The starting design is an antibody Fv modelled against a polymerase beta nucleotidyltransferase domain-containing protein from the Patescibacteria group. Its VH loops meet acidic and hydrophobic patches, while VL rests on a helix and a nearby loop. All structures and outcomes here come from computational predictions assessed at the interface, not from measurements.

Target: MDKKEYLSMSQSDRQKITNKIKEVLFADERIVFAYVFGSFLNSPSHRDIDVGIYLDNIARKDVFDGELEISKKISEACELPIDLIDIKILNFAPNHFLNNVFKNGAILFSKNEKLLSKIIEETSLNAVANEYFAYQSLKELVPK

Starting design: VH: QVQLQESGPGLVKPSQTLSLTCSFSGFGDSFGYYDYGWIRQPSGKGLEWLAYIEEDDDLEYNPSLKSRLTISKDTSKNQVSLKITSVTAADTAVYFCARVHKRTFTYWGQGTLVTVSS VL: DIQMTQSTSSLSASVGDRVTITCRASQRIDIYLAWYQQKPGKAVKLLIYYASELQSGVPSRFSGSGSGTDYTLTISSLQQEDFATYFCQQGRSPSTTFGQGTKLEIK

Structure prediction before any mutation:
């Protein structure tokens, strides 16, 4: 199946392809959880399927090649164009990006709900902690 | 329809700072889901990549120019900016912005000419 | 830095010809190669990415091939609108680089 064929398919048929992608990702023992996010969720004429994945173990230097490797694996297994699947490894993403994925994205699966809950809490607590420190700084500037 | 449009000063004097802006127009709030970059082309010459900024704000600069470059993004204005300090005649070029995907420049602006002259 | 070399700076051909443009990397870049088309007064256009994948909206007469360090862009039957300058580009390194360009001229 080429990208032109995918873009012309019904939403029901595209959901079947997304479920097949979920199955391939779930079978990869390195992947702990996965989300769909971005334009796939928000645009009827989206170009790509944006998928965030969290790996059990990965070094920052291996992120770029790892994203392509997993995209190739999906492309081969699902017979999809390689550029249709935009893989993002979440392990080193900044808090604001993670918050957007967790808030506005849709979960595909989790193999470790305790770890996922911890990461979501840490991402949220960092946002709350930053607000608290800003409040304390403002309080020190106001005479009393 | 998504469009990229470069905006720049046209003429800059040597030793000054060159400031460029790329503005996006189109459907929805898709700006934050993409990577962006800058490329330049001196008259009759090849293409030279300058910088890119990722959707998660990770940055890369051309190593030969890194000390003079600053890329930034303003999501509230759907804009990406580039500054080049201490310009010389060698910085005279057409400057392009582009959307980036996995270090490939998928869509380009029309370009804006910047001339560095006394 | 990875240097990209397009050994032919200018190439003459006629409408209907099969045209091949070559690009060589100074080290292995595997599939991280793209091809671009530039015409005067037009935006630069992505043609091929990942060495051989055709960008959406690009005519099927364009194709890319190669691996390791040696790559080619092929136009199977040259059309009037294909006279342009063509650039290769590597995305293997964070410090991405372009070839010098090959200008395709009407014979």
């Amino acid at each position: 199946m080429d990208k032109k064929e995918y873009l012309s398919m019904s939403q029901s048929d595209r959901q079947k392809i997304t479920n097949k992608i979920k199955e391939v990702l779930f079978a990869d023992e390195r992947i702990v959880f996965a989300y769909v996010f971005g334009s796939f969720l928000n645009s009827p004429s989206h170009r790509d399927i944006d998928v965030g994945i969290y790996l059990d173990n990965i070094a920052r230097k291996d992120v770029f090649d790892g994203e392509l490797e997993i995209s190739k694996k999906i492309s081969e297994a699902c017979e999809l164009p390689i550029d249709l699947i935009d893989i993002k490894i979440l392990n080193f993403a900044p808090n604001h990006f993670l918050n957007n994925v967790f808030k506005n994205g849709a979960i595909l699966f989790s193999k470790n709900e305790k770890l996922l809950s911890k990461i979501i809490e840490e991402t949220s607590l960092n946002a709350v902690a930053n607000e608290y420190f800003a409040y304390q700084s403002l309080k020190e500037l106001v005479p009393k | 329809q998504v469009q990229l449009q470069e905006s720049g000063p046209g003429l800059v004097k040597p030793s000054q700072t060159l400031s460029l802006t790329c503005s996006f127009s189109g459907f929805g709030d898709s700006f934050g889901y993409y990577d962006y970059g800058w490329i330049r082309q001196p008259s009759g010459k090849g293409l030279e990549w300058l910088a890119y900024i990722e959707e998660d704000d990770d940055l890369e600069y051309n190593p030969s120019l890194k000390s003079r470059l600053t890329i930034s993004k303003d999501t509230s204005k759907n804009q990406v900016s580039l500054k080049i300090t201490s310009v010389t005649a060698a910085d005279t070029a057409v400057y392009f912005c582009a959307r980036v995907h996995k270090r490939t420049f998928t869509y380009w602006g029309q370009g804006t000419l910047v001339t560095v002259s006394s | 830095d990875i240097q990209m070399t397009q050994s032919t700076s200018s190439l003459s051909a006629s409408v209907g010809d099969r045209v091949t443009i070559t690009c060589r990397a100074s080290q292995r870049i595997d599939i991280y190669l793209a091809w671009y088309q530039q015409k005067p007064g037009k935006a630069v256009k992505l043609l091929i990415y990942y060495a051989s994948e055709l960008q959406s909206g690009v005519p099927s007469r364009f194709s890319g091939s190669g691996s390791g360090t040696d790559y080619t862009l092929t136009i199977s039957s040259l059309q009037q609108e294909d006279f342009a300058t063509y650039f290769c580009q590597q995305g293997r390194s964070p410090s991405t680089t372009f070839g010098q360009g090959t200008k395709l001229e009407i014979k």

Numbering runs sequentially along each chain, and binder residues are marked VH or VL. Each variant is compared with the working design, the best so far.

Q: VH Y33 touches target G38, while VL Y32 lies against target F64 and L68 and hydrogen-bonds to D65. What's the likely effect of VH Y33→L with VL Y32→I?

A: A predicted loss in binding. The variant cannot be placed reliably, so contacts offer no explanation.

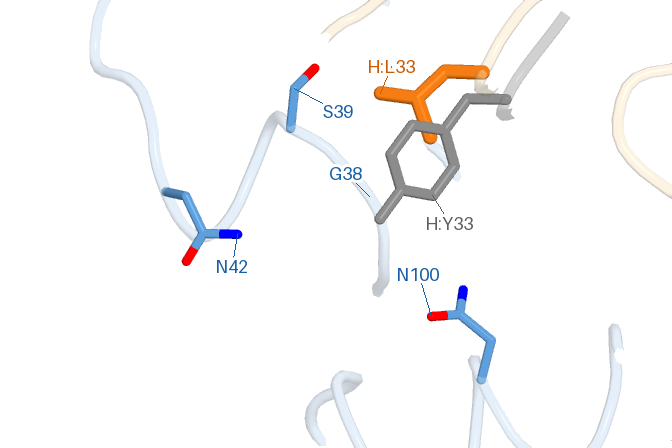
VH Y33→L near target G38 and N100, with the old side chain gray, the new one orange and target residues blue. Throughout, dashed lines are the polar contacts of just the one model drawn; a bond that most other predictions lack is treated as absent in the text.

Q: VH K102 touches target F64, forms salt bridges with E67 and D86, and hydrogen-bonds to the I87 backbone. Would VH K102→L, with VH Y33→L beside target G38, give a better binder?

A: No, predicted binding is far worse. The pose is uncertain, but leucine can make none of lysine's polar bonds, a plausible cost.

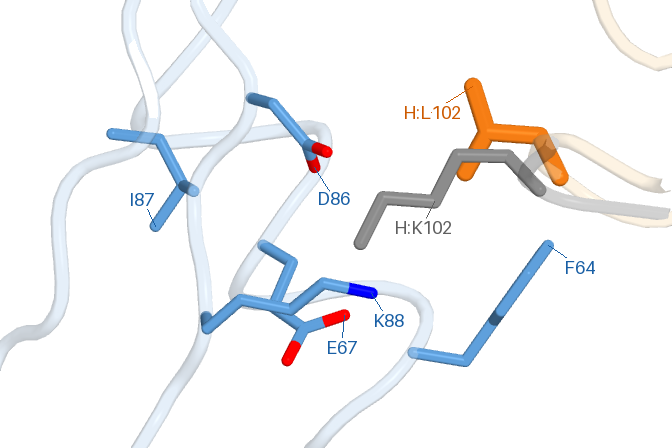
VH K102→L, overlaid on the working design's pose, near target E67, D86 and I87.

Q: VH E55 pairs with target K88 and touches F97, while VL G91 grazes target F64. Is binding up, down or flat after VH E55→F with VL G91→A?

A: Up, in the prediction, and this becomes the working design. The pose shifts, VH F55 settles against target A93, P94 and F97, and VH D56 gains a salt bridge to target R60. VL A91 still makes little contact. The nonpolar patch probably suits a ring better than a charge, though neither mutation is tested alone.

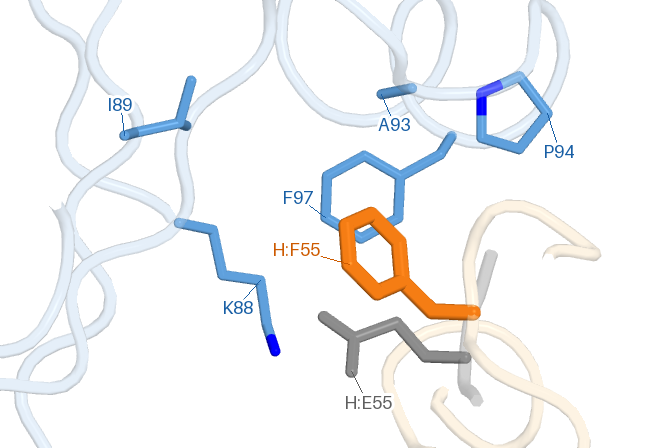
VH E55→F near target K88, A93, P94 and F97.

Q: VH Y33 now touches target F37 and F97 and hydrogen-bonds to N100 and, through its backbone, K88. VH D29 has no steady partner. What should VH D29→S with VH Y33→I do?

A: Likely no real change in predicted binding. In a shifted pose, VH I33 keeps only target F97, and VH S29 stays free. The lost contacts seem dispensable here.

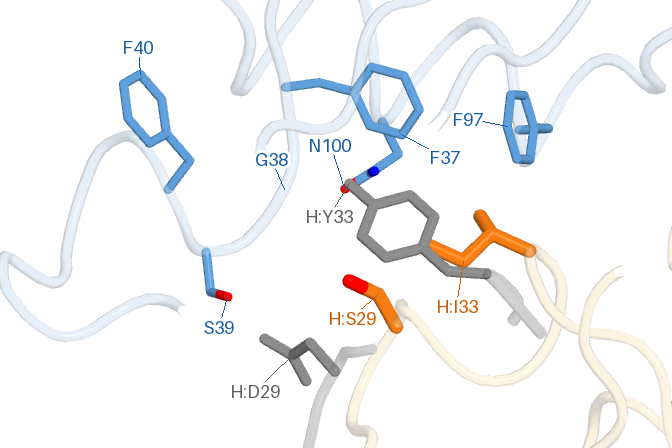
VH Y33→I and VH D29→S, shown with target F37, F97 and N100.

Q: VH D29 is unengaged, and VH F55 covers target A93, P94 and F97. Would VH D29→Y with VH F55→W improve the binder?

A: No, it is predicted to be equivalent. As the pose moves, VH Y29 touches and hydrogen-bonds to target D50, while VH W55 keeps target A93 and F97 but loses P94. Gain and loss may cancel.

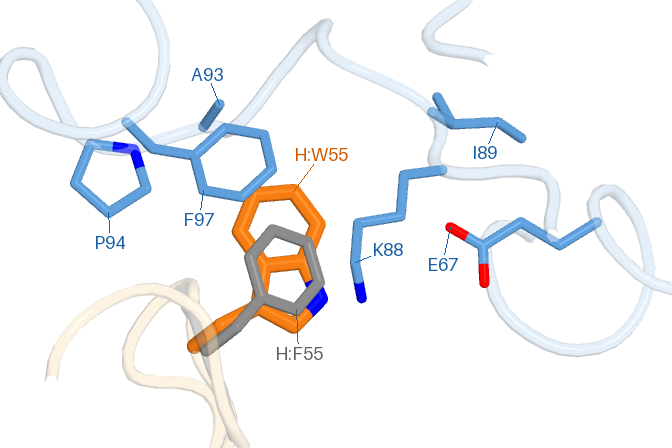
VH F55→W near target A93, P94 and F97.

Q: VL Y32 contacts target F64, D65 and L68, and VL E53 touches target I82. Up, down or flat after VL Y32→V with VL E53→K?

A: Predicted binding is sharply up, and both mutations carry forward. VL V32 touches only target F64, and VL K53 meets target D83, where a positive charge plausibly fits better than a negative one. The pose shifts, bringing VH G32 and Y33 to target H96 and VH D58 to target R60, while some packing elsewhere is lost. This reseating may also contribute.

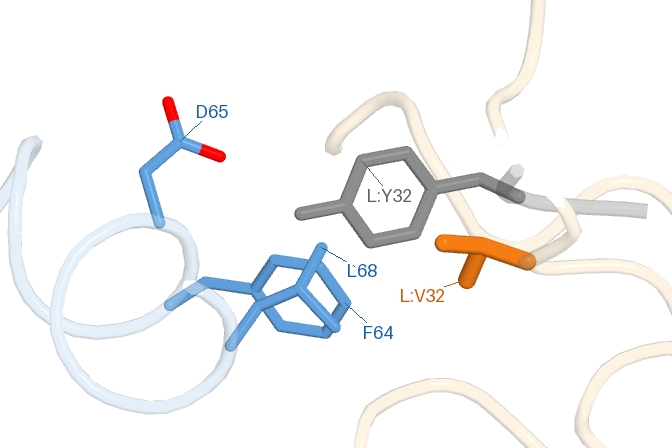
VL Y32→V near target F64, D65 and L68.

Q: VH D58 rests against target R60, and VL R92 forms a salt bridge with target D65. What's the likely effect of VH D58→N with VL R92→Y?

A: Essentially no change in computed binding. VH N58 stays on target R60, and VL Y92 only brushes target F64. A new salt bridge from VL D30 to target K72 may offset the lost one.

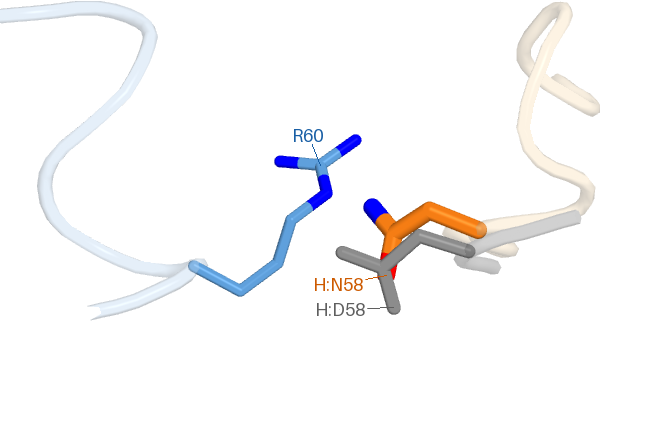
VH D58→N beside target R60.

Q: VH Y34 hydrogen-bonds to the target F40 backbone and touches L41, while VH F55 covers target K88, A93, P94 and F97. Would ordering VH Y34→F with VH F55→W give a better binder?

A: No, a far worse one is predicted. VH F34 has no stable contact, VH W55 loses target K88, and VH G32 loses its bond to target H96. Since VH W55 is tolerated in an earlier setting, the missing tyrosine hydroxyl is the likelier cause.

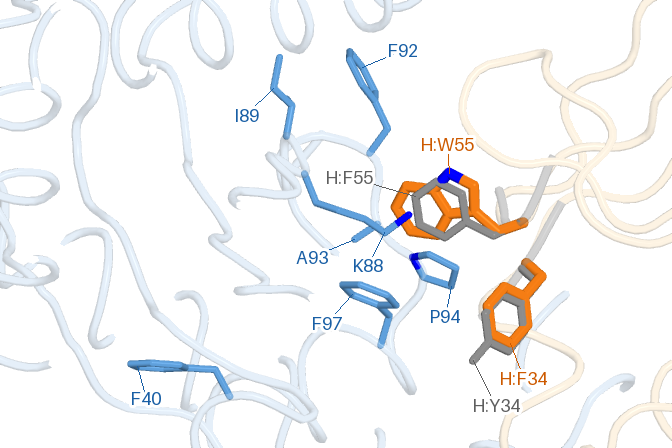
VH F55→W and VH Y34→F, shown with target F40, K88, P94 and F97.

Q: VH Y33 lies among target F40, L41, H96, F97 and N100, and VH Y34 engages target F40 and L41. Up, down or flat after VH Y33→W with VH Y34→W?

A: Steeply down, as modelled. The pose shifts, VH W33 retains only target H96 and F97, and VH W34 disengages. The larger rings may not fit this surface.

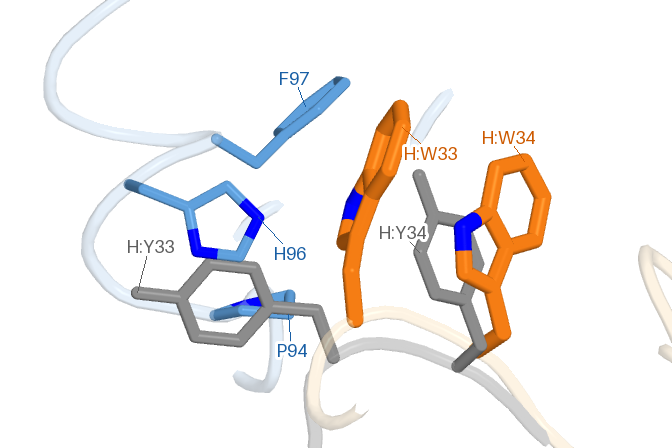
VH Y33→W and VH Y34→W near target P94, H96 and F97, with the old binder overlaid on the new pose.

Q: VH D56 pairs with target R60, and VH R103 leans on target F64. What is expected from VH D56→E with VH R103→D?

A: A large loss in predicted binding, with no dependable pose to inspect. Aspartate lacks arginine's reach and may be repelled by the acidic residues around target F64, but either mutation could be responsible.

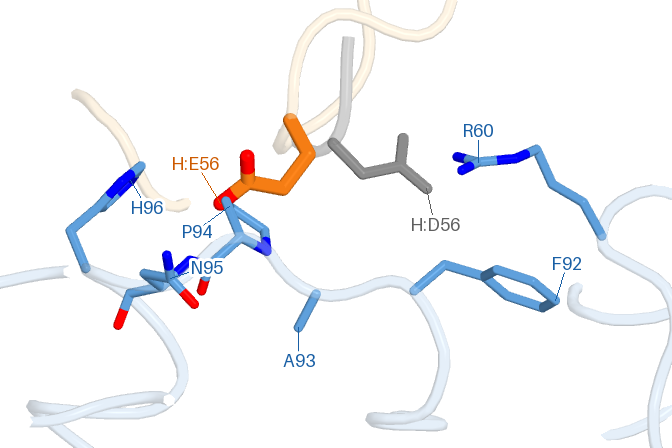
VH D56→E, overlaid on the working design's pose, near target R60 and P94.

Q: VH D58 touches target R60, and framework residue VL Y49 touches and hydrogen-bonds to target D83. Would VH D58→Y with VL Y49→V make a better binder?

A: Yes, by prediction, and both join the working design. VH Y58 lies against target R60, which gains a salt bridge from VH E54. VL V49 only skims target D83, VL K53 adds target I82, and VL V32 trades target F64 for L68. Tyrosine may give the arginine a broad supporting face, while valine may leave room for VL K53.

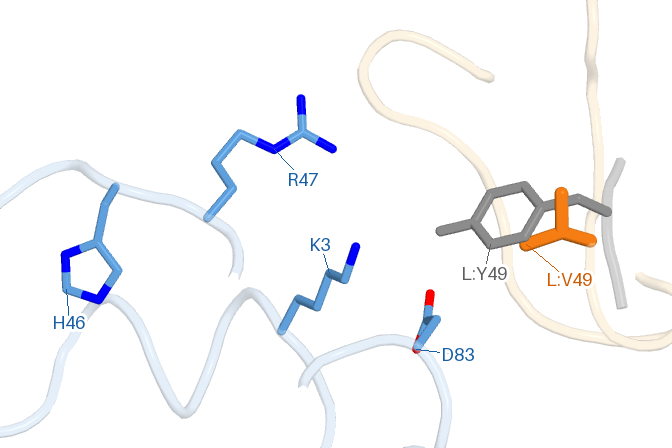
VL Y49→V near target R47 and D83.

Q: VH Y33 now touches target H96, F97 and N100, and VH E54 pairs with target R60. Up, down or flat after VH Y33→S with VH E54→D?

A: Computed binding is far down. VH D54 keeps the salt bridge, but VH S33 scarcely reaches target P94 and H96. Serine is probably too small to preserve the packing, though the shorter acid may also matter.

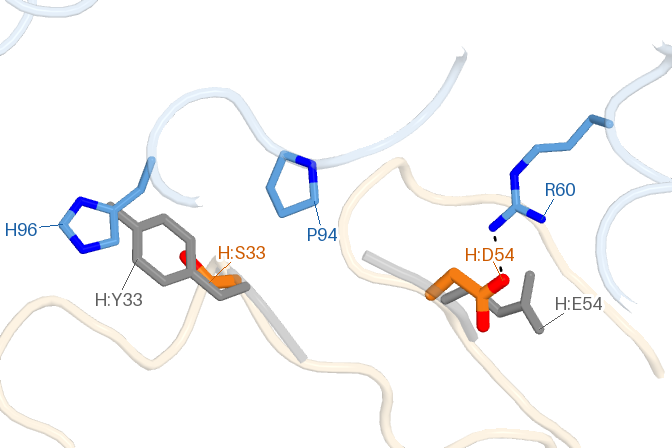
VH Y33→S and VH E54→D near target R60, P94 and H96, with the old binder overlaid on the new pose.

Q: VH K102 bonds to target E67, D86 and the I87 backbone, while VL K53 touches target I82 and D83. What's the likely effect of VH K102→F with VL K53→L?

A: A large predicted loss. VH F102 meets target F64, E67, L68 and S71, and VL L53 keeps only target I82. The pose shifts, parting VH G32 and Y33 from target H96 and breaking the VH E54 salt bridge. Added packing apparently cannot replace the charge pairing.

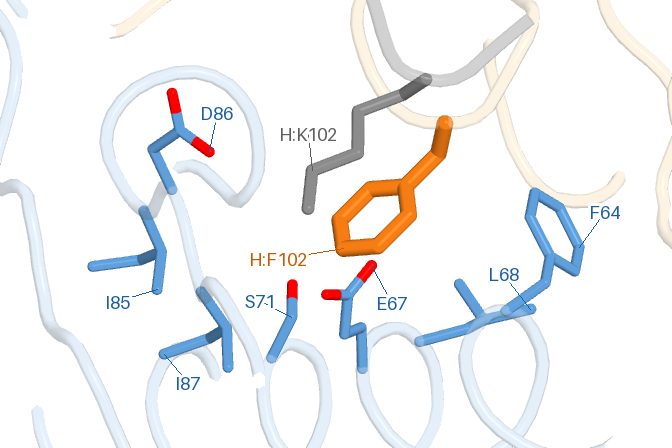
VH K102→F near target F64, E67, D86 and I87.

Q: VH Y33 sits against target H96, F97 and N100, and VL K53 against target I82 and D83. Would VH Y33→F with VL K53→N bind better?

A: No, about equally in the model. VH F33 keeps the same partners, suggesting the hydroxyl is unnecessary. VL N53 touches and hydrogen-bonds to target D83, which VL V49 now also contacts, so a neutral donor may serve here.

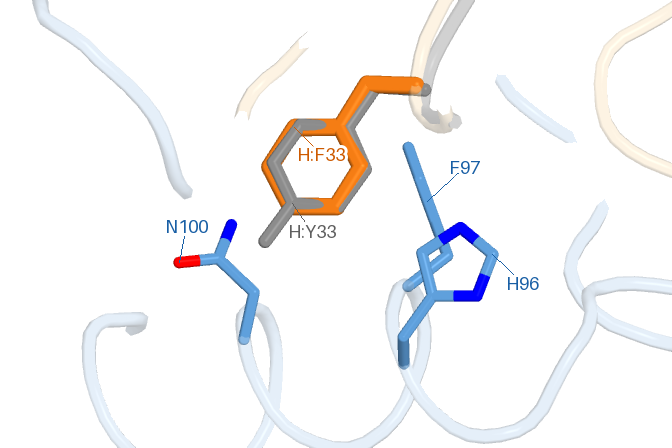
VH Y33→F near target H96, F97 and N100.

Q: With VH K102 bonded to target E67, D86 and I87, and VL K53 on target I82 and D83, is binding up, down or flat after VH K102→F with VL K53→E?

A: Far down, by prediction. VH F102 again lies along the target helix without salt bridges, VL E53 touches only target I82, and the shifted pose loses contacts with target H96 and A93. Every variant lacking VH K102 fares badly, which points to that lysine, although it is never changed alone.

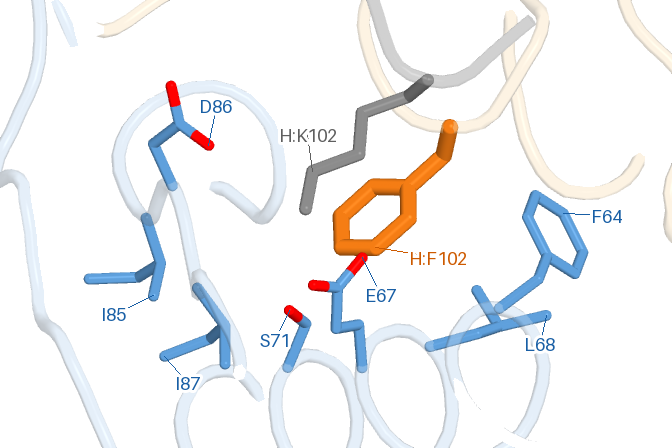
VH K102→F near target E67, L68, S71 and D86.

Q: VH Y33 contacts target H96, F97 and N100, and VL K53 contacts target I82 and D83. What should VH Y33→K with VL K53→R do?

A: Predicted binding hardly changes. VH K33 keeps only target F97, and VH G32 loses its bond to target H96. VL R53 touches target P81 and forms a salt bridge with D83, which may compensate.

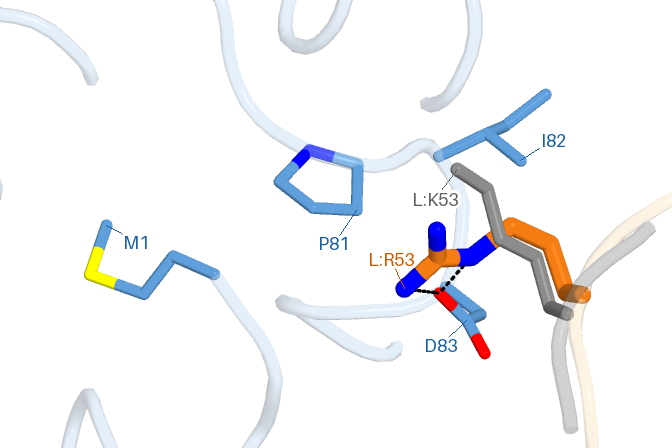
VL K53→R near target P81, I82 and D83.

The best design carries VH E55→F and D58→Y with VL Y32→V, Y49→V, E53→K and G91→A. Its interface is confidently modelled, and its predicted binding is far better than the start's.

Final design: VH: QVQLQESGPGLVKPSQTLSLTCSFSGFGDSFGYYDYGWIRQPSGKGLEWLAYIEFDDYLEYNPSLKSRLTISKDTSKNQVSLKITSVTAADTAVYFCARVHKRTFTYWGQGTLVTVSS VL: DIQMTQSTSSLSASVGDRVTITCRASQRIDIVLAWYQQKPGKAVKLLIVYASKLQSGVPSRFSGSGSGTDYTLTISSLQQEDFATYFCQQARSPSTTFGQGTKLEIK

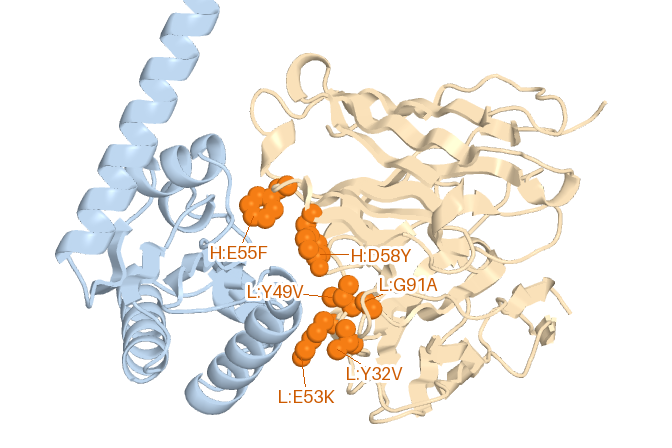
The final complex, with the target pale blue, the binder pale orange and side chains that differ from the start as orange spheres.

Because mutations come in pairs, the preferences at single positions are inferences. The predictions favor complementary charges: lysine at VH 102 between target E67 and D86, and acids at VH 54 and 56 around target R60, with tyrosine at VH 58 alongside. Target D83 appears to prefer a positive or hydrogen-bond-donating side chain at VL 53.

For packing, they favor phenylalanine at VH 55 over target A93, P94 and F97, and compact valines at VL 32 and 49. VH 33 seems to need enough length to reach target F97, with tyrosine or phenylalanine also covering H96 and N100. VH R103 on target F64 looks worth keeping, as does VH Y34, although the final contacts do not explain the latter.

The predictions argue against a hydrophobic replacement for VH K102, an acid at VH 103 or VL 53, serine at VH 33, and paired tryptophans at VH 33 and 34.